The target is a carboxypeptidase regulatory-like domain-containing protein from Pseudomonadota, and the chain considered here may be a single domain of it. The site is a surface formed mainly by β-strands and their adjoining loops, together with a short stretch near the C-terminus. The binder is a nanobody, and both chains are numbered sequentially, with no antibody numbering scheme.

Target sequence: MTAGRRSLACGLAVIIGGLSTPALAHEPILKCVLLDPATVRCRGGYAEGETAQGERLEVIDHADRRLMAGKLGKDGTLTFVRPKGPYYVLFDVGPGHQAIVEHDEISLPRASDRARWVRK

Starting nanobody: QLQLVESGGGLVQAGGSMRLSCAASGFIDNYIMGWHRQAPGKQRELVAKIFYENIYYDDSVKGRFTISRDNTKNTVYLQMNSLKVEDTAVYYCAALSTGNADAGPYWGQGTQVTVSS

Modelled complex:
């Protein structure tokens, strides 16, 4: 007599719950500081922590003219000379996916954060 | 590695003029070029910066100093007019990459400017 090995598997529909990285994770993040009175450094990234290396930033005046553009480097940063008049920095990665920093939000980093912005 | 060599410093009387030069070992097109100075017993301070048409001057030198660059010669200049004793310092050329934050900043060795009364 061979007992059939048909285990009653409880009919648990295993719903593969929650991927660790939601599909919504490509929201751009942009932060900017002054390195000195003449120099702005911006860091771009994504909400899930993915690197933004190679992505484009634009510096735009309040007449919507592009003052300059550049690509984020390996550490996700771009550095430029502070414009004389009003401006904003745009990190645009597609329709509905923009991050903007206005010039009057940009100041010296806190002492506790300076190492994240300034090299040796 | 970008190397910077300053020249043109020396002794000058107050009210006089002097032109500093900074020769770079390579192309400066993608660098924010600048002049800093350090007076005895003081911290190094920013004097001027230039990237293409974008120019900054410290308030203490506005109207007296002019920064310029010649990309074909990989050279940056600081024309200093109406010099004051307070302008006495070692002047340093600096280069800061716009597209590669891992590169630099690069500094020259400095050139002494002494303004006598």
């Amino acid at each position: 007599m061979t007992a059939g090995r048909r285990s009653l598997a409880c009919g648990l529909a295993v719903i593969i719950g929650g991927l660790s990285t939601p599909a919504l994770a490509h929201e751009p993040i942009l932060k900017c500081v002054l390195l000195d009175p003449a120099t702005v450094r911006c860091r771009g990234g994504y909400a899930e922590g993915e690197t933004a290396q190679g992505e484009r930033l634009e510096v735009i005046d309040h007449a919507d003219r592009r003052l300059m553009a550049g690509k984020l480097g390996k550490d996700g940063t771009l550095t430029f000379v502070r414009p004389k008049g009003p401006y904003y920095v745009l990190f645009d990665v597609g329709p509905g996916h923009q991050a903007i920093v206005e010039h009057d939000e940009i100041s010296l980093p806190r002492a506790s954060d300076r190492a994240r912005w300034v090299r040796k | 590695q970008l190397q910077l060599v300053e020249s043109g410093g020396g002794l000058v009387q107050a009210g006089g003029s002097m032109r500093l030069s900074c020769a770079a070992s390579g192309f400066i097109d993608n660098y924010i070029m600048g002049w800093h100075r350090q007076a005895p017993g003081k911290q190094r301070e920013l004097v001027a910066k230039i990237f293409y048409e974008n120019i900054y001057y410290d308030d203490s030198v506005k109207g007296r100093f002019t920064i310029s660059r010649d990309n074909t010669k990989n050279t940056v200049y600081l024309q200093m007019n109406s010099l004051k004793v307070e302008d006495t310092a070692v002047y340093y050329c600096a280069a800061l990459s716009t597209g590669n934050a891992d590169a630099g900043p690069y500094w020259g060795q400095g050139t002494q400017v002494t303004v006598s009364s």

None of these nanobodies has been made or assayed, so all structures and effects on binding are predictions.

At the start, Ile32 of CDR1 rests on target strand residues Thr79, Phe80 and Val81. CDR2 meets target Val81 and the turn from Asp36 to Thr39, while CDR3 reaches target Thr79 and Arg119. Each mutant is made from, and compared with, the parent sequence, meaning the best design up to that point.

The CDR2 replacement Lys49Gln underperforms in silico. Lys49 forms a salt bridge with target Asp36 and a hydrogen bond to Thr39. The mutant cannot be placed reliably on the target, so its contacts are unknown, but loss of the positive charge opposite Asp36 is a plausible cause.

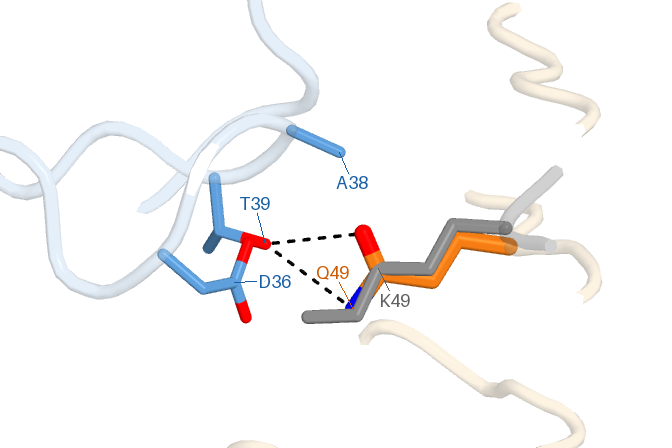
Lys49Gln, with the old side chain in gray, the new one in orange and target Asp36, Ala38 and Thr39 in blue. The close-ups each come from a single predicted structure, whose polar contacts are dashed; the discussion ignores those that don't recur across predictions.

With Tyr56Thr, also in CDR2, computed binding goes down sharply. The tyrosine lies against target Pro37 and Ala38, and aromatic rings commonly pair well with proline. The mutant yields no dependable binding geometry; threonine is probably too small to cover this turn.

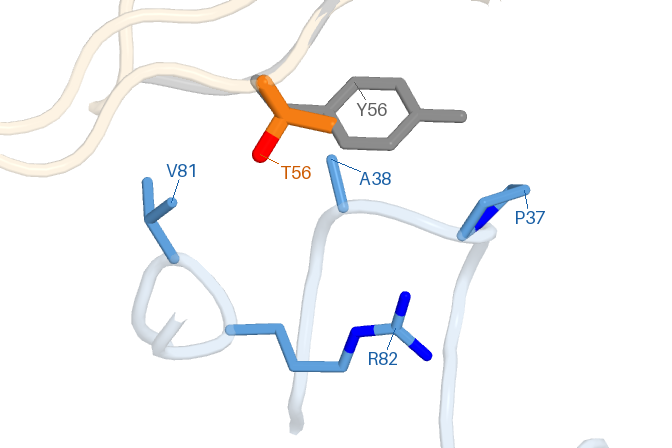
Tyr56Thr, laid onto the pose of the parent sequence, with target Pro37, Ala38, Val81 and Arg82.

Phe51Leu outperforms the starting nanobody in silico and becomes the parent sequence. The phenylalanine, in CDR2, only grazes target Val81, whereas leucine settles against both Phe80 and Val81. A smaller, branched side chain appears to fit this hydrophobic stretch better than a rigid ring.

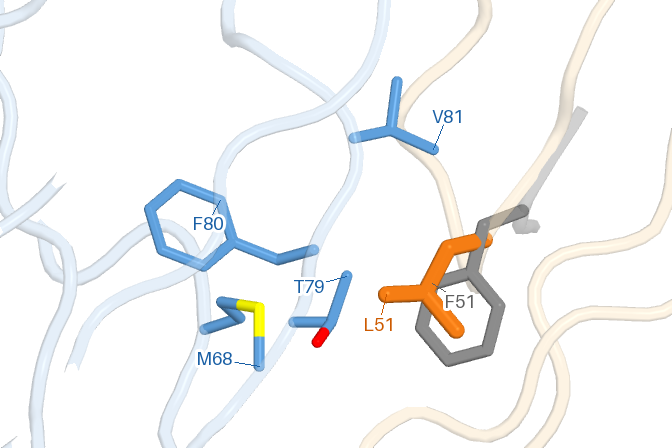
Phe51Leu beside target Met68, Thr79, Phe80 and Val81.

Computed binding goes up with Ile32Val in CDR1, and this replacement is also carried forward. Valine keeps the contacts with target Thr79 and Phe80 but gives up Val81, while nanobody Leu96 comes to rest on Thr79. Removing one carbon may let neighbouring side chains sit closer to the strand.

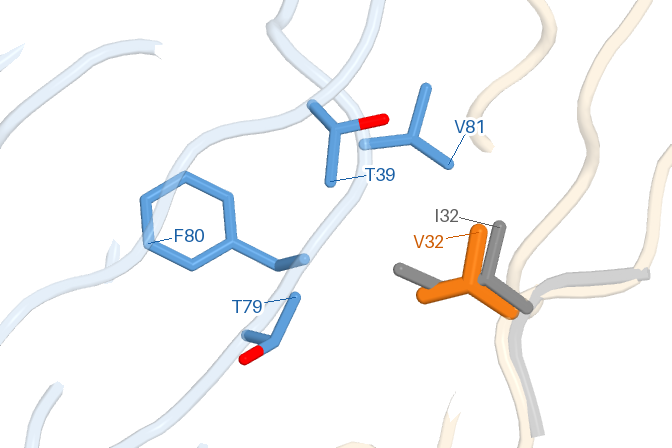
Ile32Val opposite target Thr79, Phe80 and Val81.

In CDR3, the Gly99Ala mutant underperforms in silico. Glycine makes a main-chain hydrogen bond with the backbone of target Gly73, whereas alanine merely brushes Lys71, Gly73, Lys74, Asp75 and Thr77 of the target. The methyl group seems to cost that bond without adding useful packing. Nanobody Asp102 is no longer close to the like charge of target Asp75, but this evidently does not compensate.

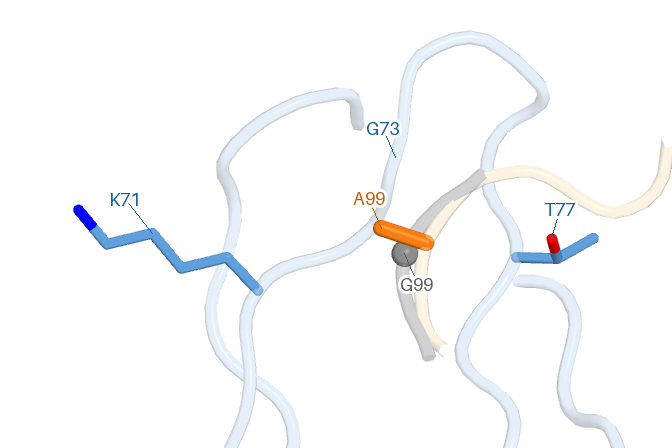
Gly99Ala near target Lys71, Gly73 and Thr77.

When Leu51Phe is combined with Leu96Asp in CDR3, computed binding goes down steeply. The restored phenylalanine touches target Val81 but loses Phe80. Asp96 trades the packing against target Thr79 for salt bridges with Arg41 and Arg119, and nanobody Ser97 gains a backbone hydrogen bond to the latter. The reversion undoes an earlier gain, and stripping water from a carboxylate may cost more than its salt bridges return, but the share of each replacement cannot be separated.

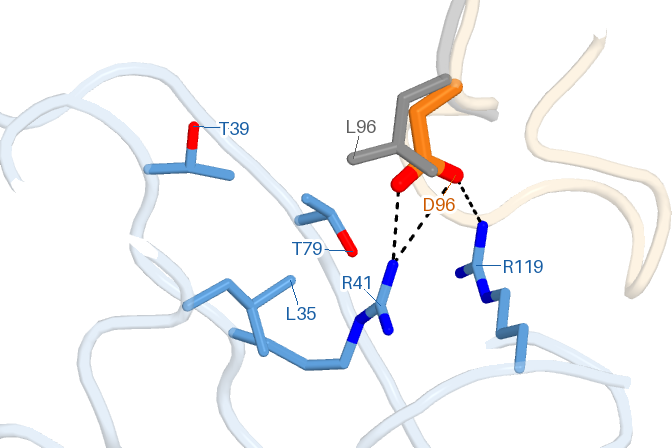
Leu96Asp among target Arg41, Thr79 and Arg119.

Leu51Tyr underperforms in silico by a wide margin. Where leucine sits against target Phe80 and Val81, the tyrosine mutant has no trustworthy placement. Both aromatic residues tried here fare worse than leucine, which suggests that the space does not suit a ring.

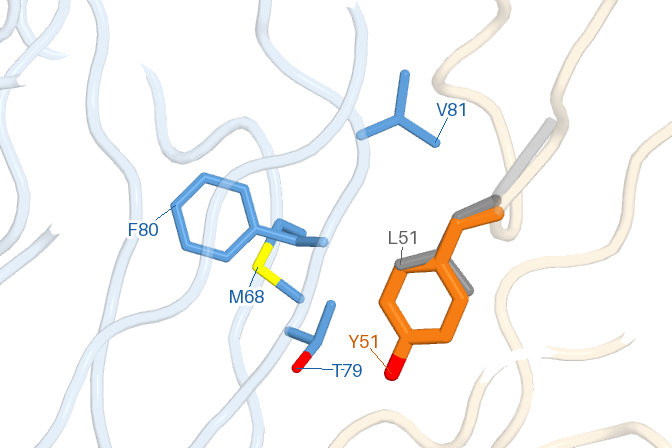
Leu51Tyr with target Met68, Thr79, Phe80 and Val81.

The CDR3 replacement Ala101Gln sends computed binding far down. Alanine has only glancing contact with target Arg41, Asp75, Thr77 and Arg119. Glutamine lies against target Arg41, Asp75 and Trp117, forms hydrogen bonds to Arg41, Arg43 and the backbone of Arg116, and bonds to Asp75 through its own backbone. Nanobody Asp102 also gains a backbone hydrogen bond to target Arg119 and leaves the vicinity of Asp75. These apparently favorable contacts do not explain the result, and they show that a busier interface need not be a better one.

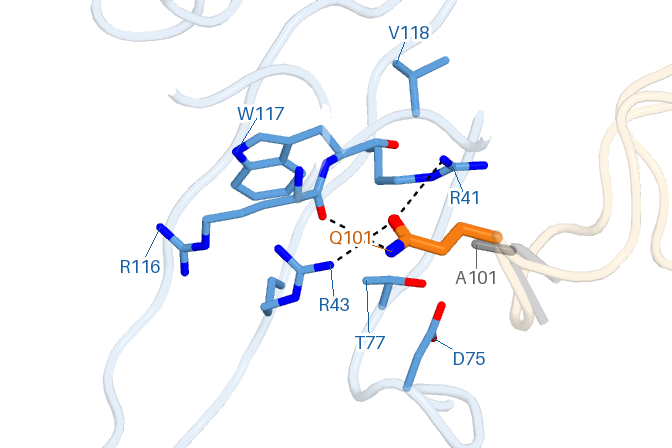
Ala101Gln surrounded by target Arg41, Arg43, Asp75, Arg116 and Trp117.

Back in CDR2, Tyr56Val greatly underperforms the parent sequence in silico. Valine retains target Ala38 and reaches Val81 but loses Pro37, and nanobody Leu51 loses its own contact with Val81. Uncovering the proline is a likely cause, and the separation of nanobody Asp102 from target Asp75 again brings no rescue.

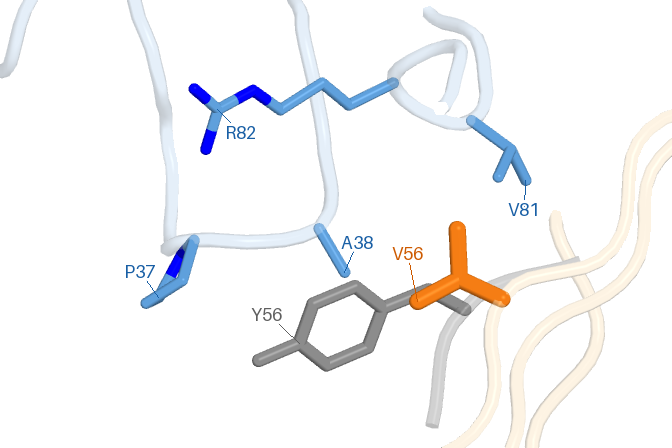
Tyr56Val next to target Pro37, Ala38, Val81 and Arg82.

For Tyr56Leu, computed binding also goes down markedly. Leucine contacts target Ala38 and Arg82 but not Pro37, and the nanobody shifts on the site. Its Leu51, Leu96 and Asp102 draw away from target Val81, Thr79 and Asp75, respectively. Hydrophobicity alone therefore seems insufficient at position 56, where the reach and flat face of tyrosine may help set the orientation of the binder.

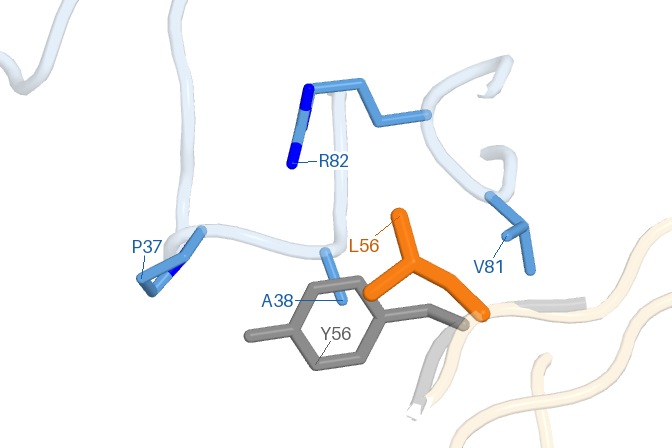
Tyr56Leu with target Pro37, Ala38, Val81 and Arg82.

The CDR3 mutant Asp102Gly underperforms in silico. The aspartate has mixed surroundings, forming a salt bridge with target Arg119 while lying near the negative charge of Asp75. Glycine scarcely reaches either. The salt bridge is probably worth more than the repulsion costs, although added loop flexibility could also contribute.

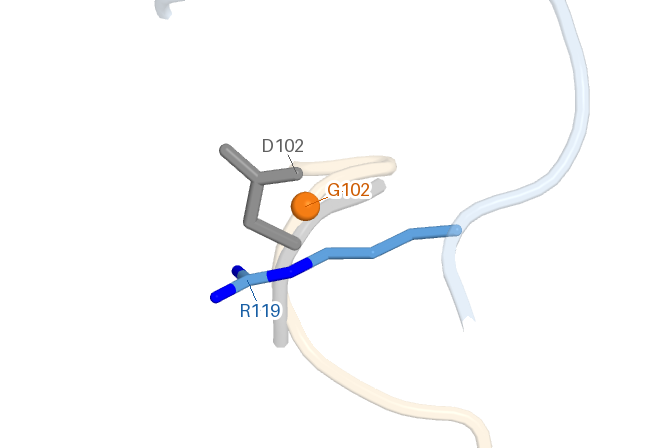
Asp102Gly facing target Arg119.

With Gly99Lys, computed binding goes down by a large amount. The backbone hydrogen bond with target Gly73 disappears, and lysine only skims the target between Lys71 and Leu78, forming no salt bridge with Asp75. Nanobody Asp102 gains a backbone hydrogen bond to target Arg119, to no avail. A long cationic side chain may be poorly accommodated near target Lys71 and Lys74.

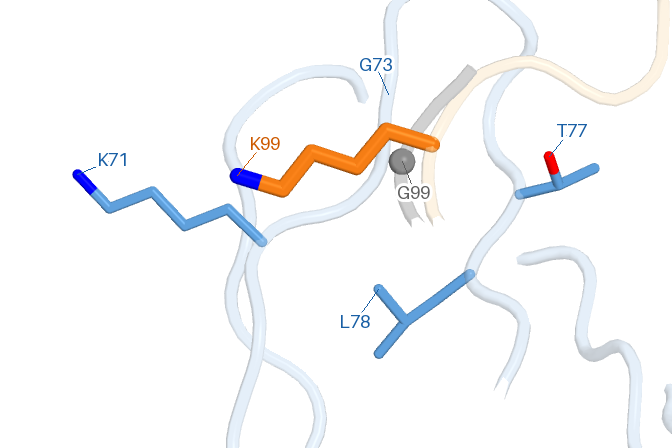
Gly99Lys alongside target Lys71, Gly73, Thr77 and Leu78.

Gly99Thr outperforms the parent sequence in silico and takes its place. Threonine also gives up the backbone hydrogen bond, but it nestles against target Gly73, which neither alanine nor lysine achieves. That bond is thus dispensable, apparently provided that a compact, β-branched side chain supplies close packing instead.

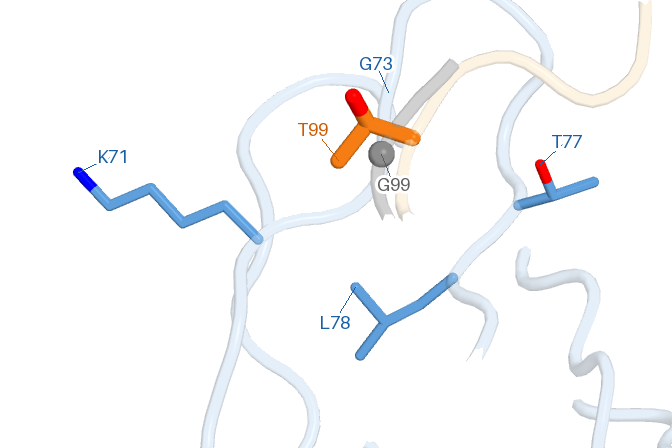
Gly99Thr near target Lys71, Gly73, Thr77 and Leu78.

At the same position, Thr99Leu underperforms heavily in silico. The snug contact with target Gly73 gives way to faint ones between Lys71 and Leu78. Leucine is larger and branches farther from the backbone, which supports the inference that threonine's shape, or perhaps its hydroxyl, matters more than bulk.

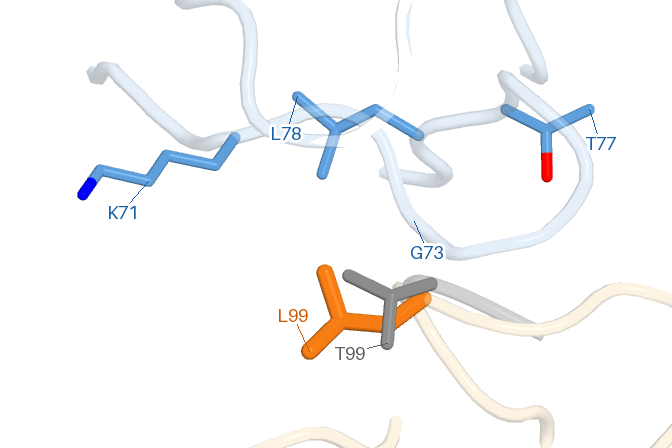
Thr99Leu with target Lys71, Gly73, Thr77 and Leu78.

When Tyr56Val is repeated in the parent sequence carrying Thr99, computed binding again goes far down. Valine once more exchanges target Pro37 for Val81 while keeping Ala38, and this time nanobody Lys49 loses its packing against Ala38. The improvement in CDR3 does not appear to lessen the need for tyrosine.

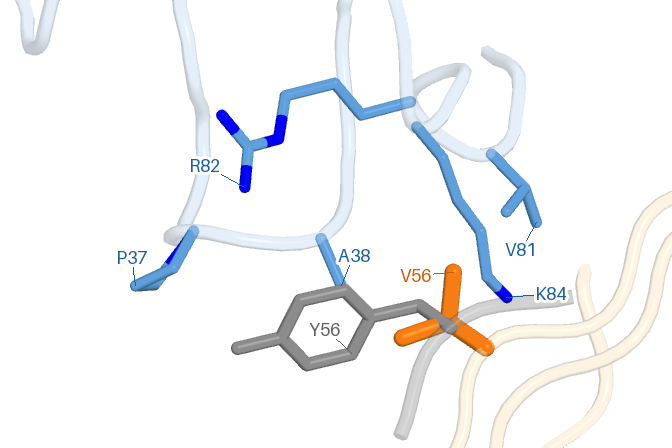
Tyr56Val among target Pro37, Ala38, Val81, Arg82 and Lys84.

Together, the CDR3 replacements Thr98His and Gly104Pro make computed binding go up, and both are retained. Like threonine, His98 pairs its backbone with that of target Thr79. Its packing moves from Thr79 to target Met68 and Leu78, and it adds a hydrogen bond to the Thr79 backbone. Pro104, like the glycine before it, hardly touches target Arg119, and it also grazes Lys120. Nanobody Ala101 now leans on target Thr77, while Thr99 loses its packing against target Gly73. Histidine may cover the strands more fully and proline may stiffen the loop, but neither can be credited alone.

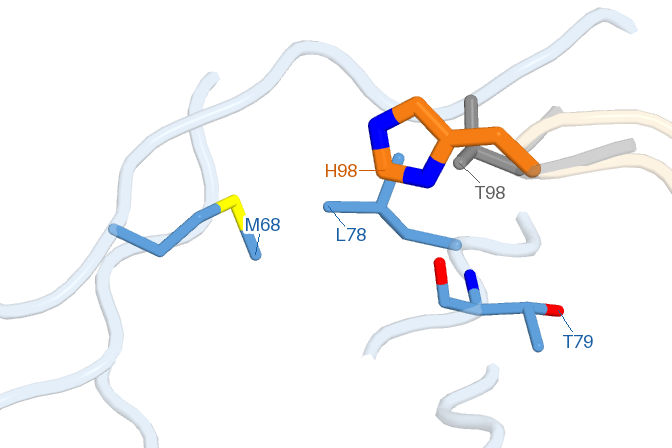
Thr98His beside target Met68, Leu78 and Thr79.

This mutant is the best design overall. It carries Ile32Val, Phe51Leu, Thr98His, Gly99Thr and Gly104Pro, far outperforms the starting nanobody in silico and has a confidently predicted interface.

Final nanobody: QLQLVESGGGLVQAGGSMRLSCAASGFIDNYVMGWHRQAPGKQRELVAKILYENIYYDDSVKGRFTISRDNTKNTVYLQMNSLKVEDTAVYYCAALSHTNADAPPYWGQGTQVTVSS

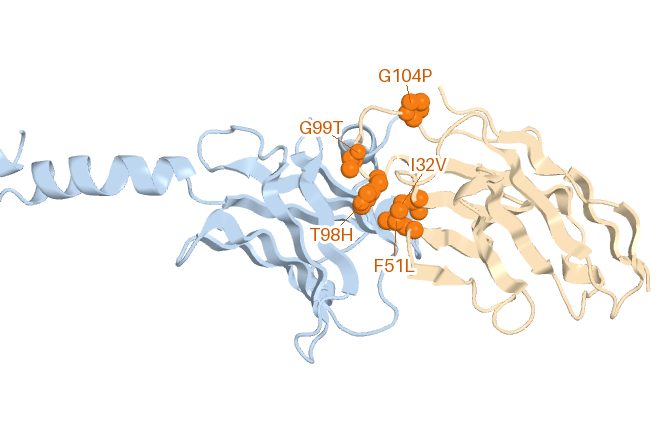
The whole final complex, with the target in pale blue, the nanobody in pale orange and the side chains that differ from the start as orange spheres.

The predictions favor a binder that covers the target strand from Leu78 to Val81 and holds the neighbouring turn. On the strand, they prefer modest aliphatic side chains at nanobody positions 32 and 51, valine and leucine respectively, with Asn54 against target Val81. Nanobody position 98 pairs with the backbone of target Thr79, and histidine is favored there in combination with Pro104. At the turn, the preferred residues are nanobody Tyr56 over target Pro37 and Ala38, and nanobody Lys49 opposite target Asp36. In CDR3, the predictions also favor a compact threonine at 99, a small alanine at 101 and an aspartate at 102 to meet target Arg119.

They argue against aromatic rings at nanobody position 51, smaller nonaromatic residues at 56, long side chains at 99, glutamine at 101 and removal of the charge at 49 or 102. Aspartate at 96 is also suspect, though it is seen only alongside Phe51. On this surface, a close fit of shape appears to serve predicted binding more reliably than the addition of polar contacts.